# A nanobody against a bacterial response regulatory domain

The starting design was a 122-residue nanobody seated against a largely helical patch of a bacterial response regulatory domain-containing protein. All structures and binding outcomes here were predicted by computer, and none was measured.

Target sequence: MNMASVLIADDDSGFLVSLSIALRREGYEVWAAENSEEALNLLDAHSFDFMMIDIRLGPLLGVELAEWALLRKPQLPVIFMSAYPYGELEGRMRRVTPLPVLEKPFDVGQVNTVMTNPVESRH

Starting nanobody: QVQLQESGGGLVQAGGSLRLSCAASGTTLRIVLSGWYRQAPGKERELVAGINSDGSTIYADSVKGRFTISRDNAKNTVYLQMNSLKPEDTAVYYCAVVMRSPVNPGRFDRYWGQGTQVTVSS

Structure prediction before any mutation:
Amino acid sequence: MNMASVLIADDDSGFLVSLSIALRREGYEVWAAENSEEALNLLDAHSFDFMMIDIRLGPLLGVELAEWALLRKPQLPVIFMSAYPYGELEGRMRRVTPLPVLEKPFDVGQVNTVMTNPVESRH
Amino acid sequence: QVQLQESGGGLVQAGGSLRLSCAASGTTLRIVLSGWYRQAPGKERELVAGINSDGSTIYADSVKGRFTISRDNAKNTVYLQMNSLKPEDTAVYYCAVVMRSPVNPGRFDRYWGQGTQVTVSS
Repeated sequence: MNMASVLIADDDSGFLVSLSIALRREGYEVWAAENSEEALNLLDAHSFDFMMIDIRLGPLLGVELAEWALLRKPQLPVIFMSAYPYGELEGRMRRVTPLPVLEKPFDVGQVNTVMTNPVESRH
Repeated sequence: QVQLQESGGGLVQAGGSLRLSCAASGTTLRIVLSGWYRQAPGKERELVAGINSDGSTIYADSVKGRFTISRDNAKNTVYLQMNSLKPEDTAVYYCAVVMRSPVNPGRFDRYWGQGTQVTVSS
């Protein structure tokens, strides 16, 4: 069984640590970035099965990081995470991923669900 | 299918300027991002600048303040204005677009132009 690898990007260090632990317990190989520059550097150095991005990530917005990640790795699935309303960014986010936004706090089992049925749409 | 035609490369002295163009034709509606990359001899291809459908831009640190990416939606053309050119900017410059895949929902594909040579002499 190959261990699926994930890059998570969030500037909340405490959440990043907690999420990393939870994902590793679920069998994921986890890399973590606290900002967009670290995330892009990791994308250049490693291959990942998917990426999780906090919408409010500095210095770039999470949606901007996702766009530039697609320029580097267009096949990389992106899941957004959010603790805040994101209505004004929804159109831009939908242009880079069809996957649902994981609203904080979320159960790590929701990551498993998204990754086993990534193309399923209720519409 | 999308086709990309680059133009505007050439030989220029250090401190000079060039403007690259990338005209897209074919199935352009699924383009979500456009970018310029460059590859110097013996080096890996690197992202230089990108622009999304909303007009937001990103630049490599090495070109910030000197290069400007822009787009003319009516012509489906992306430009790279290169000012204050340095010998280190010598490379083949490639246009690329990222498109939503019609076959694999939730996936994207990247398409490249043929490249255009930029040579900056000291």

Residues are numbered sequentially along each chain, without an antibody numbering scheme.

The target's L70 and L71 formed a hydrophobic center, covered by the binder's L33 (CDR1), L47 (framework), and V98 and F108 (CDR3). In CDR2, N52 hydrogen-bonded to target E67, D54 formed a salt bridge with target R95, and I58 rested on target W68. The binder's Y37 and R110 hydrogen-bonded to the target backbone around L71, while F108 and D109 bonded to target Q75. Framework D61 lay near the like-charged target E37.

A script chose the swaps, and each variant was built on and compared with the incumbent, the best design up to then.

## The center, around target E67 to L71

Once G to W at position 50 was introduced, the nanobody became a far weaker predicted binder. This CDR2 glycine had only grazed target W68 and L71, and with tryptophan the complex could not be modelled reliably. Glycine has no side chain, so it may have let the two surfaces approach more closely than an indole ring allowed.

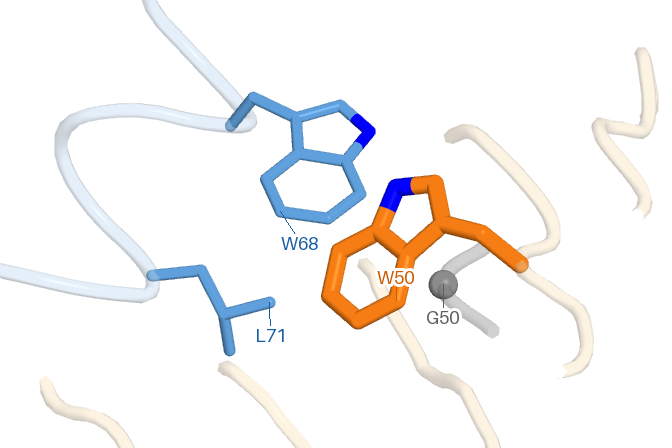
G to W at position 50 beside target W68 and L71, with the old residue gray, the new one orange and the target blue. Only one of the repeated predictions is pictured each time, with dashes for its possible hydrogen bonds; the text counts only contacts that most of the models share.

When the binder acquired L to N at position 33 and F to W at position 108, the modelled complex was much less stable. L33 had lain against target E67, L70 and L71, and F108 against target L70, P74 and V96. No trustworthy pose emerged. A polar amide on a hydrophobic patch or an oversized ring could each have been responsible.

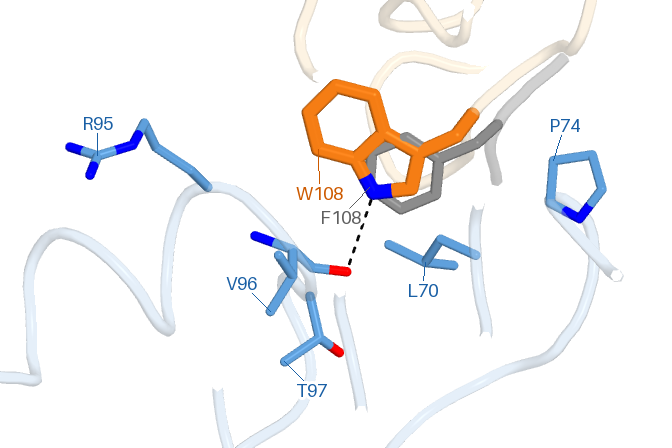
F to W at position 108, with target L70, P74, R95, V96 and T97.

G to A at position 50 with F to Y at position 108 was predicted to be strongly unfavorable. These swaps added just a methyl group near target W68 and L71 and a hydroxyl to the ring beside target L70, yet the binder's placement became uncertain. At least one site seemed to have little tolerance for extra atoms.

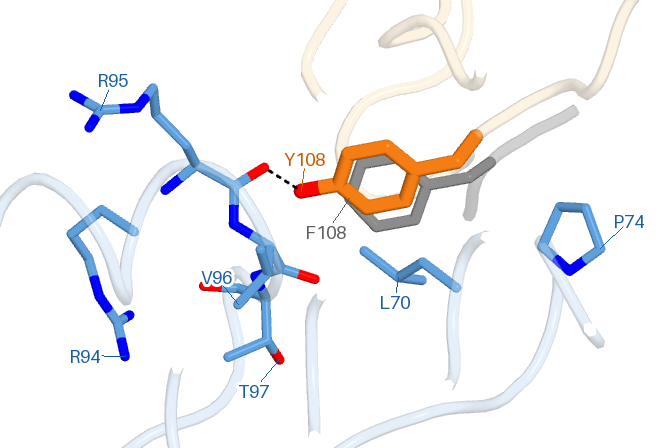
F to Y at position 108, with target L70, P74 and R94 to T97.

With I to V at position 51 and N to E at position 52, predicted affinity fell sharply. In CDR2, I51 had hardly reached target W68, whereas N52 had hydrogen-bonded to target E67. The variant had no reliable pose, but a plausible cause was replacing a neutral hydrogen-bond donor with a carboxylate that would repel E67.

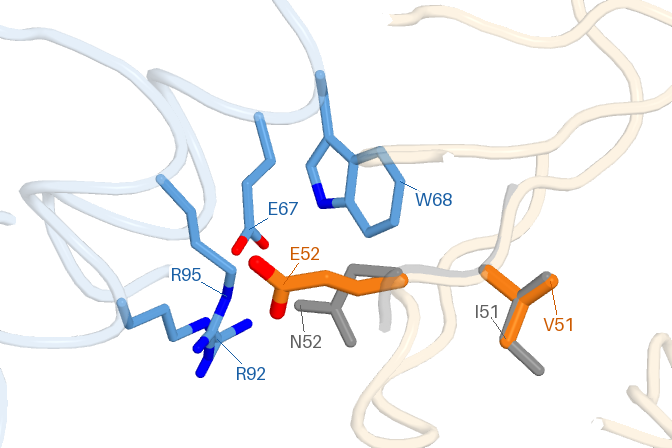
N to E at position 52 and I to V at position 51, laid onto the incumbent's pose, with target E67, W68, R92 and R95.

Making V to S at position 98 and R to K at position 100 severely compromised predicted binding. In CDR3, V98 had covered target L70 and L71, while R100 had merely brushed target R94 and R95. The variant could not be placed with confidence. Lysine kept the charge, so the small, polar serine facing the leucines was the likelier culprit, though it was not tested alone.

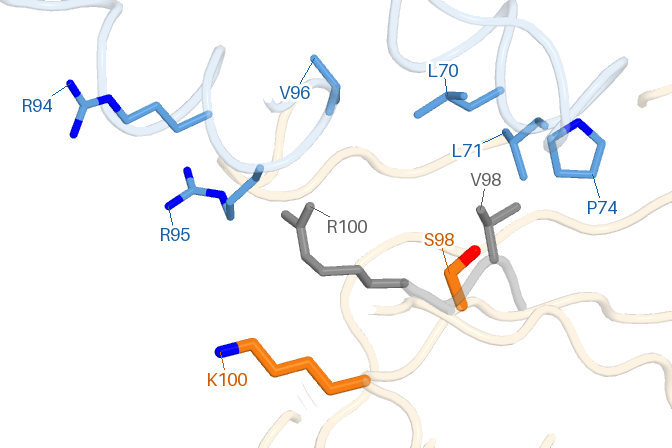
V to S at position 98 and R to K at position 100, laid onto the incumbent's pose, with target L70, L71, P74 and R94 to V96.

## The CDR2 and CDR3 flanks

Judged against the incumbent, I to Y at position 58 with G to S at position 106 conferred improved predicted binding. I58 had leaned on target W68. Tyrosine kept that contact, reached target L40 and hydrogen-bonded to target R72, a setting suited to a flat ring with a polar tip. In CDR3, S106 settled against target P98, which glycine had scarcely touched. Either swap could have helped, and both were carried into the new incumbent.

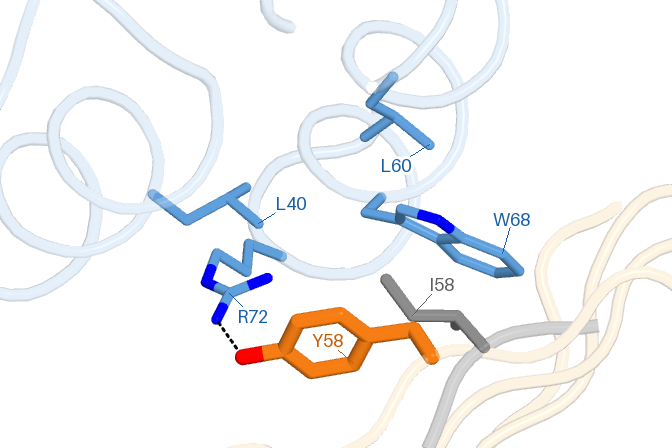
I to Y at position 58, with target L40, L60, W68 and R72.

Once S to R at position 56 and R to Y at position 107 were introduced, the nanobody became a tighter predicted binder. S56 had only skirted target E64 and W68, but the longer arginine lay along E64 and formed a salt bridge with it. R107 had grazed target Q75, whereas tyrosine rested against target V119 and R122. Both flanks thus gained contacts, which apparently outweighed binder F108 leaving target P74. This variant became the incumbent.

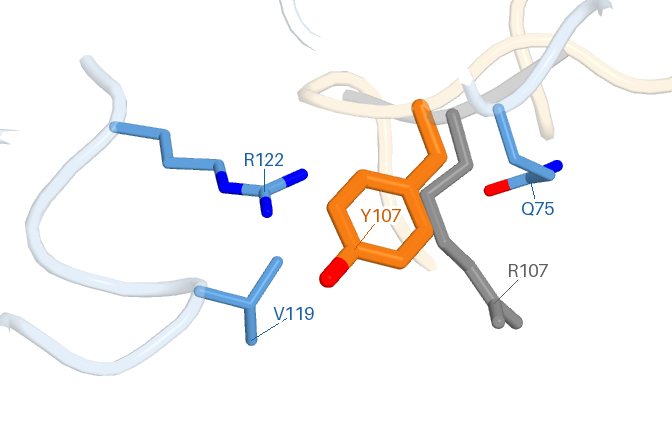
R to Y at position 107, with target Q75, V119 and R122.

When the binder acquired G to F at position 50 and Y to H at position 107, the computed complex was far less stable. Unlike glycine, F50 pressed against target E67, W68 and L71. However, binder R56 lost its salt bridge to target E64 and ended up by the like-charged target R92. H107 gave up target V119 and R122 for a faint touch on Q75. The added bulk may have disturbed CDR2, consistent with the earlier position 50 variants, but the histidine could also have been costly.

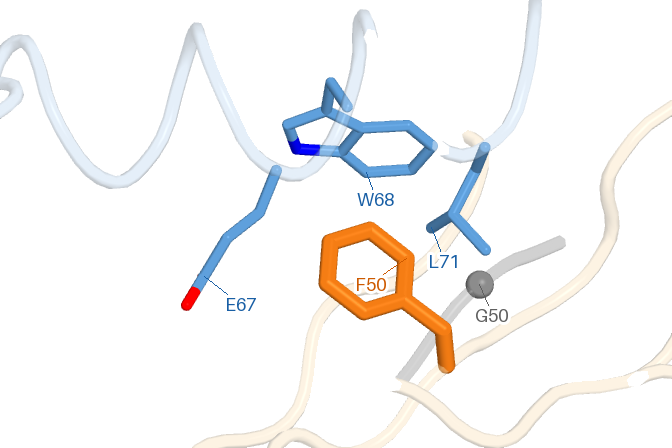
G to F at position 50, with target E67, W68 and L71.

D to S at position 109 with R to V at position 110 was strongly unfavorable in the prediction. By then D109 had only a marginal contact with target Q75, and serine was equally marginal near target H123. R110 had lain against target P74 and hydrogen-bonded to the backbone of target L71 and R72. Valine, unable to donate side-chain hydrogen bonds, just grazed target L70. The pose shifted: binder S53 found new hydrogen bonds, but L33 left target L70 and D54 lost its salt bridge to target R95. R110 had probably served as an anchor.

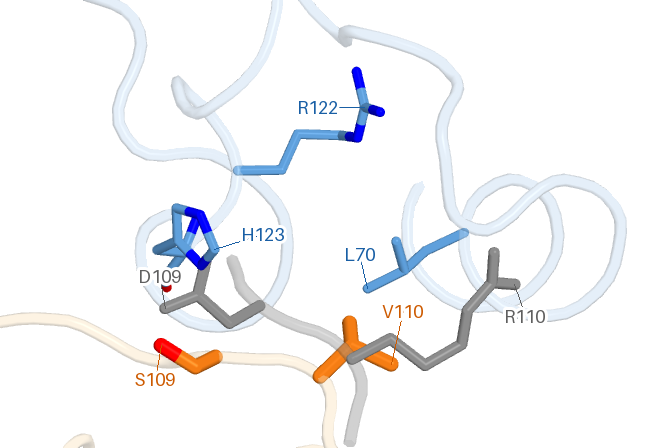
R to V at position 110 and D to S at position 109, with the old binder laid onto the new pose beside target L70, R122 and H123.

With N to V at position 52 and Y to L at position 107, modelled affinity dropped steeply. N52 had bonded to target E67 and nestled against both it and W68, while valine kept only a nonpolar contact with E67. L107 lay against target Q75 and P77 instead of V119 and R122. The binder's R56 also lost target E64, and its Y58 lost the bond to target R72. As with glutamate at 52, removing the amide donor may have unsettled CDR2, although the swap at 107 could share the blame.

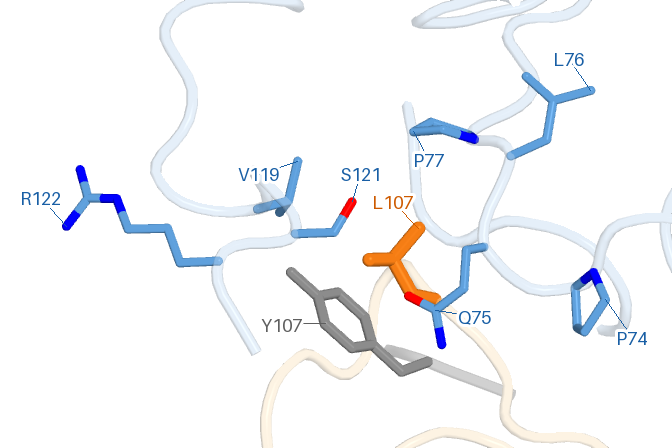
Y to L at position 107, with target P74 to P77, V119, S121 and R122.

## The edge by target R95 and the base of CDR1

Making S to E at position 53 and R to A at position 100 badly compromised predicted binding. E53 turned serine's slight contact with target R95 into a salt bridge. But R100 had come to hydrogen-bond to the backbone of target R94, and alanine made no lasting contact. Binder Y107 also left target R122, and R56 sat near the like-charged target R92. Exposed salt bridges compete with water, so the new one may have been worth less than what was lost.

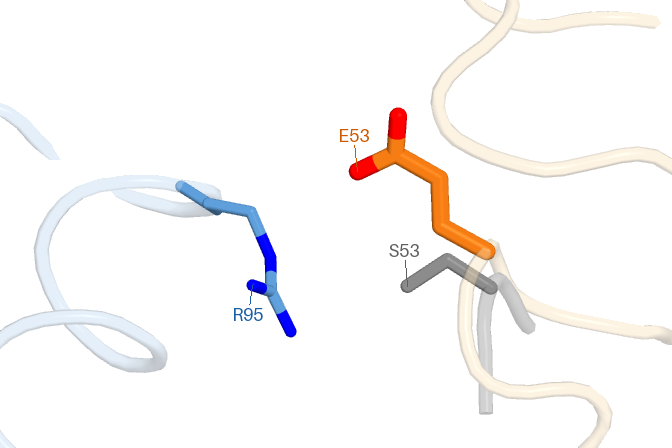
S to E at position 53, with target R95.

Judged against the incumbent, L to I at position 33 with D to Q at position 54 conferred essentially no change in predicted binding. Isoleucine kept target E67 and L71 but lost L70. Neutral glutamine gave up D54's salt bridges, by then to target R92 and R95, and only brushed R95. Meanwhile binder Y37 closed onto target L71 and F108 regained target P74. Either the lost contacts mattered little or the gains offset them. The incumbent stayed.

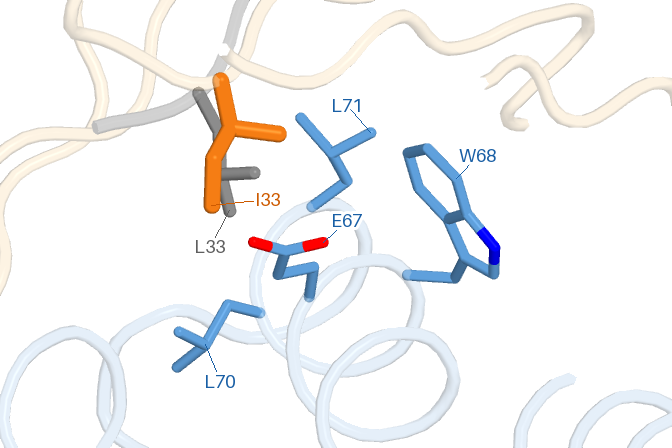
L to I at position 33, with target E67, W68, L70 and L71.

Once S to L at position 34 and N to K at position 52 were introduced, the nanobody became a much weaker predicted binder. S34 had hardly touched target L71, and N52 had been bonded to target E67. Lysine might seem a natural partner for that glutamate, yet no dependable pose was found. It may have been too long for a site fitted to asparagine, or leucine may have disrupted CDR1.

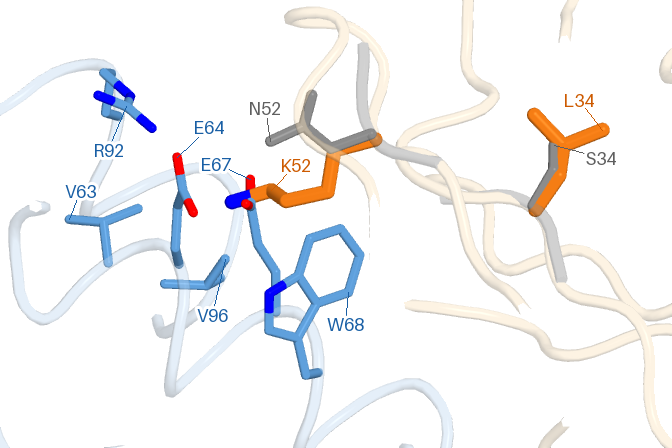
N to K at position 52 and S to L at position 34, laid onto the incumbent's pose, with target V63, E64, E67, W68, R92 and V96.

When the binder acquired V to L at position 32, the modelled complex was more stable. Both side chains only skimmed target R95, so direct contacts did not explain the gain. Binder Y37 did settle against target L71, perhaps through a small adjustment of CDR1, but it had also done so in the variant that made no difference. L32 joined the incumbent.

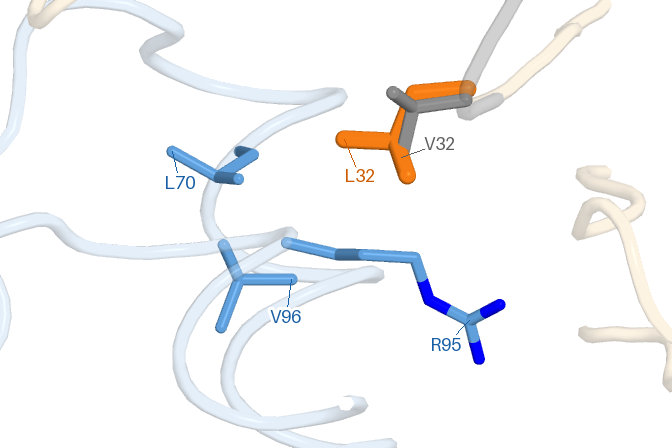
V to L at position 32, with target L70, R95 and V96.

G to R at position 35 with R to V at position 100 was predicted to be highly unfavorable. G35, in CDR1, had sat just within reach of target L71, and the variant yielded no credible pose. Arginine would have forced bulk and charge toward the hydrophobic center, while valine, like alanine earlier, could not replace R100's hydrogen bond to the backbone of target R94. Either could account for the result.

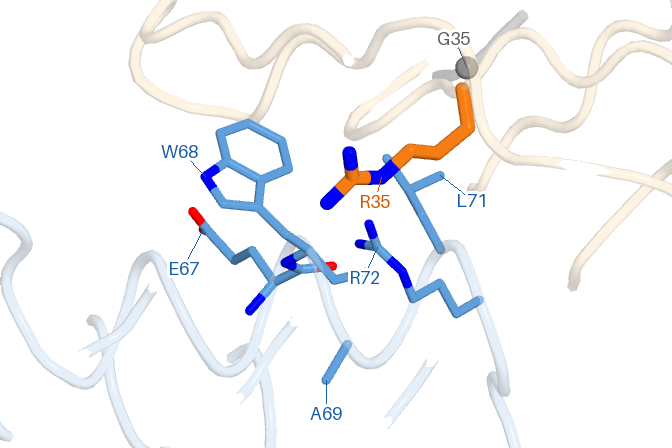
G to R at position 35, laid onto the incumbent's pose, with target E67, W68, A69, L71 and R72.

## The whole interface

The best design carried V to L at position 32, S to R at position 56, I to Y at position 58, G to S at position 106 and R to Y at position 107. Its interface was modelled with confidence, and its predicted binding was far better than that of the start.

Final nanobody: QVQLQESGGGLVQAGGSLRLSCAASGTTLRILLSGWYRQAPGKERELVAGINSDGRTYYADSVKGRFTISRDNAKNTVYLQMNSLKPEDTAVYYCAVVMRSPVNPSYFDRYWGQGTQVTVSS

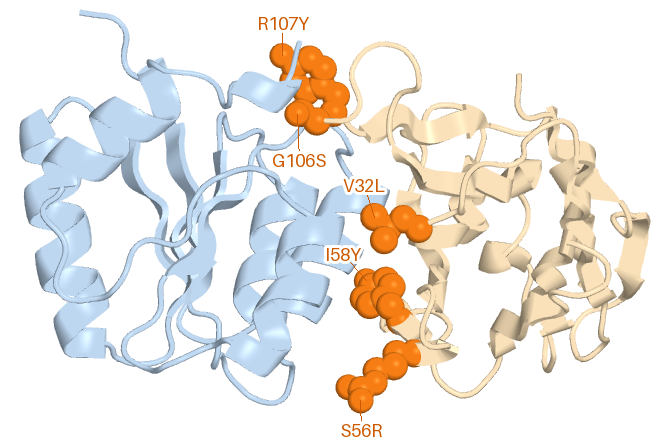
The final complex, with the target pale blue, the binder pale orange and the side chains that differ from the start as orange spheres.

Since most swaps came in pairs, the preferences at individual positions remained inferences. The predictions favored hydrophobic cover for target L70 and L71, from binder L33 (isoleucine was tolerated), L47, V98 and F108. Around it they favored well-placed hydrogen-bond donors: N52 for target E67, and Y37, R100 and R110 for the target backbone.

Predicted gains came at the margins, with binder R56 by target E64, Y58 by target L40, W68 and R72, S106 by target P98, and Y107 by target R122, along with the unexplained benefit of L32. Salt bridges to target R95 seemed less important.

The predictions argued against adding side chains at binder G35 or G50, putting polar residues at 33 or 98, enlarging F108, replacing N52 or Y107, and trading the arginine at 100 or 110 for a short nonpolar side chain.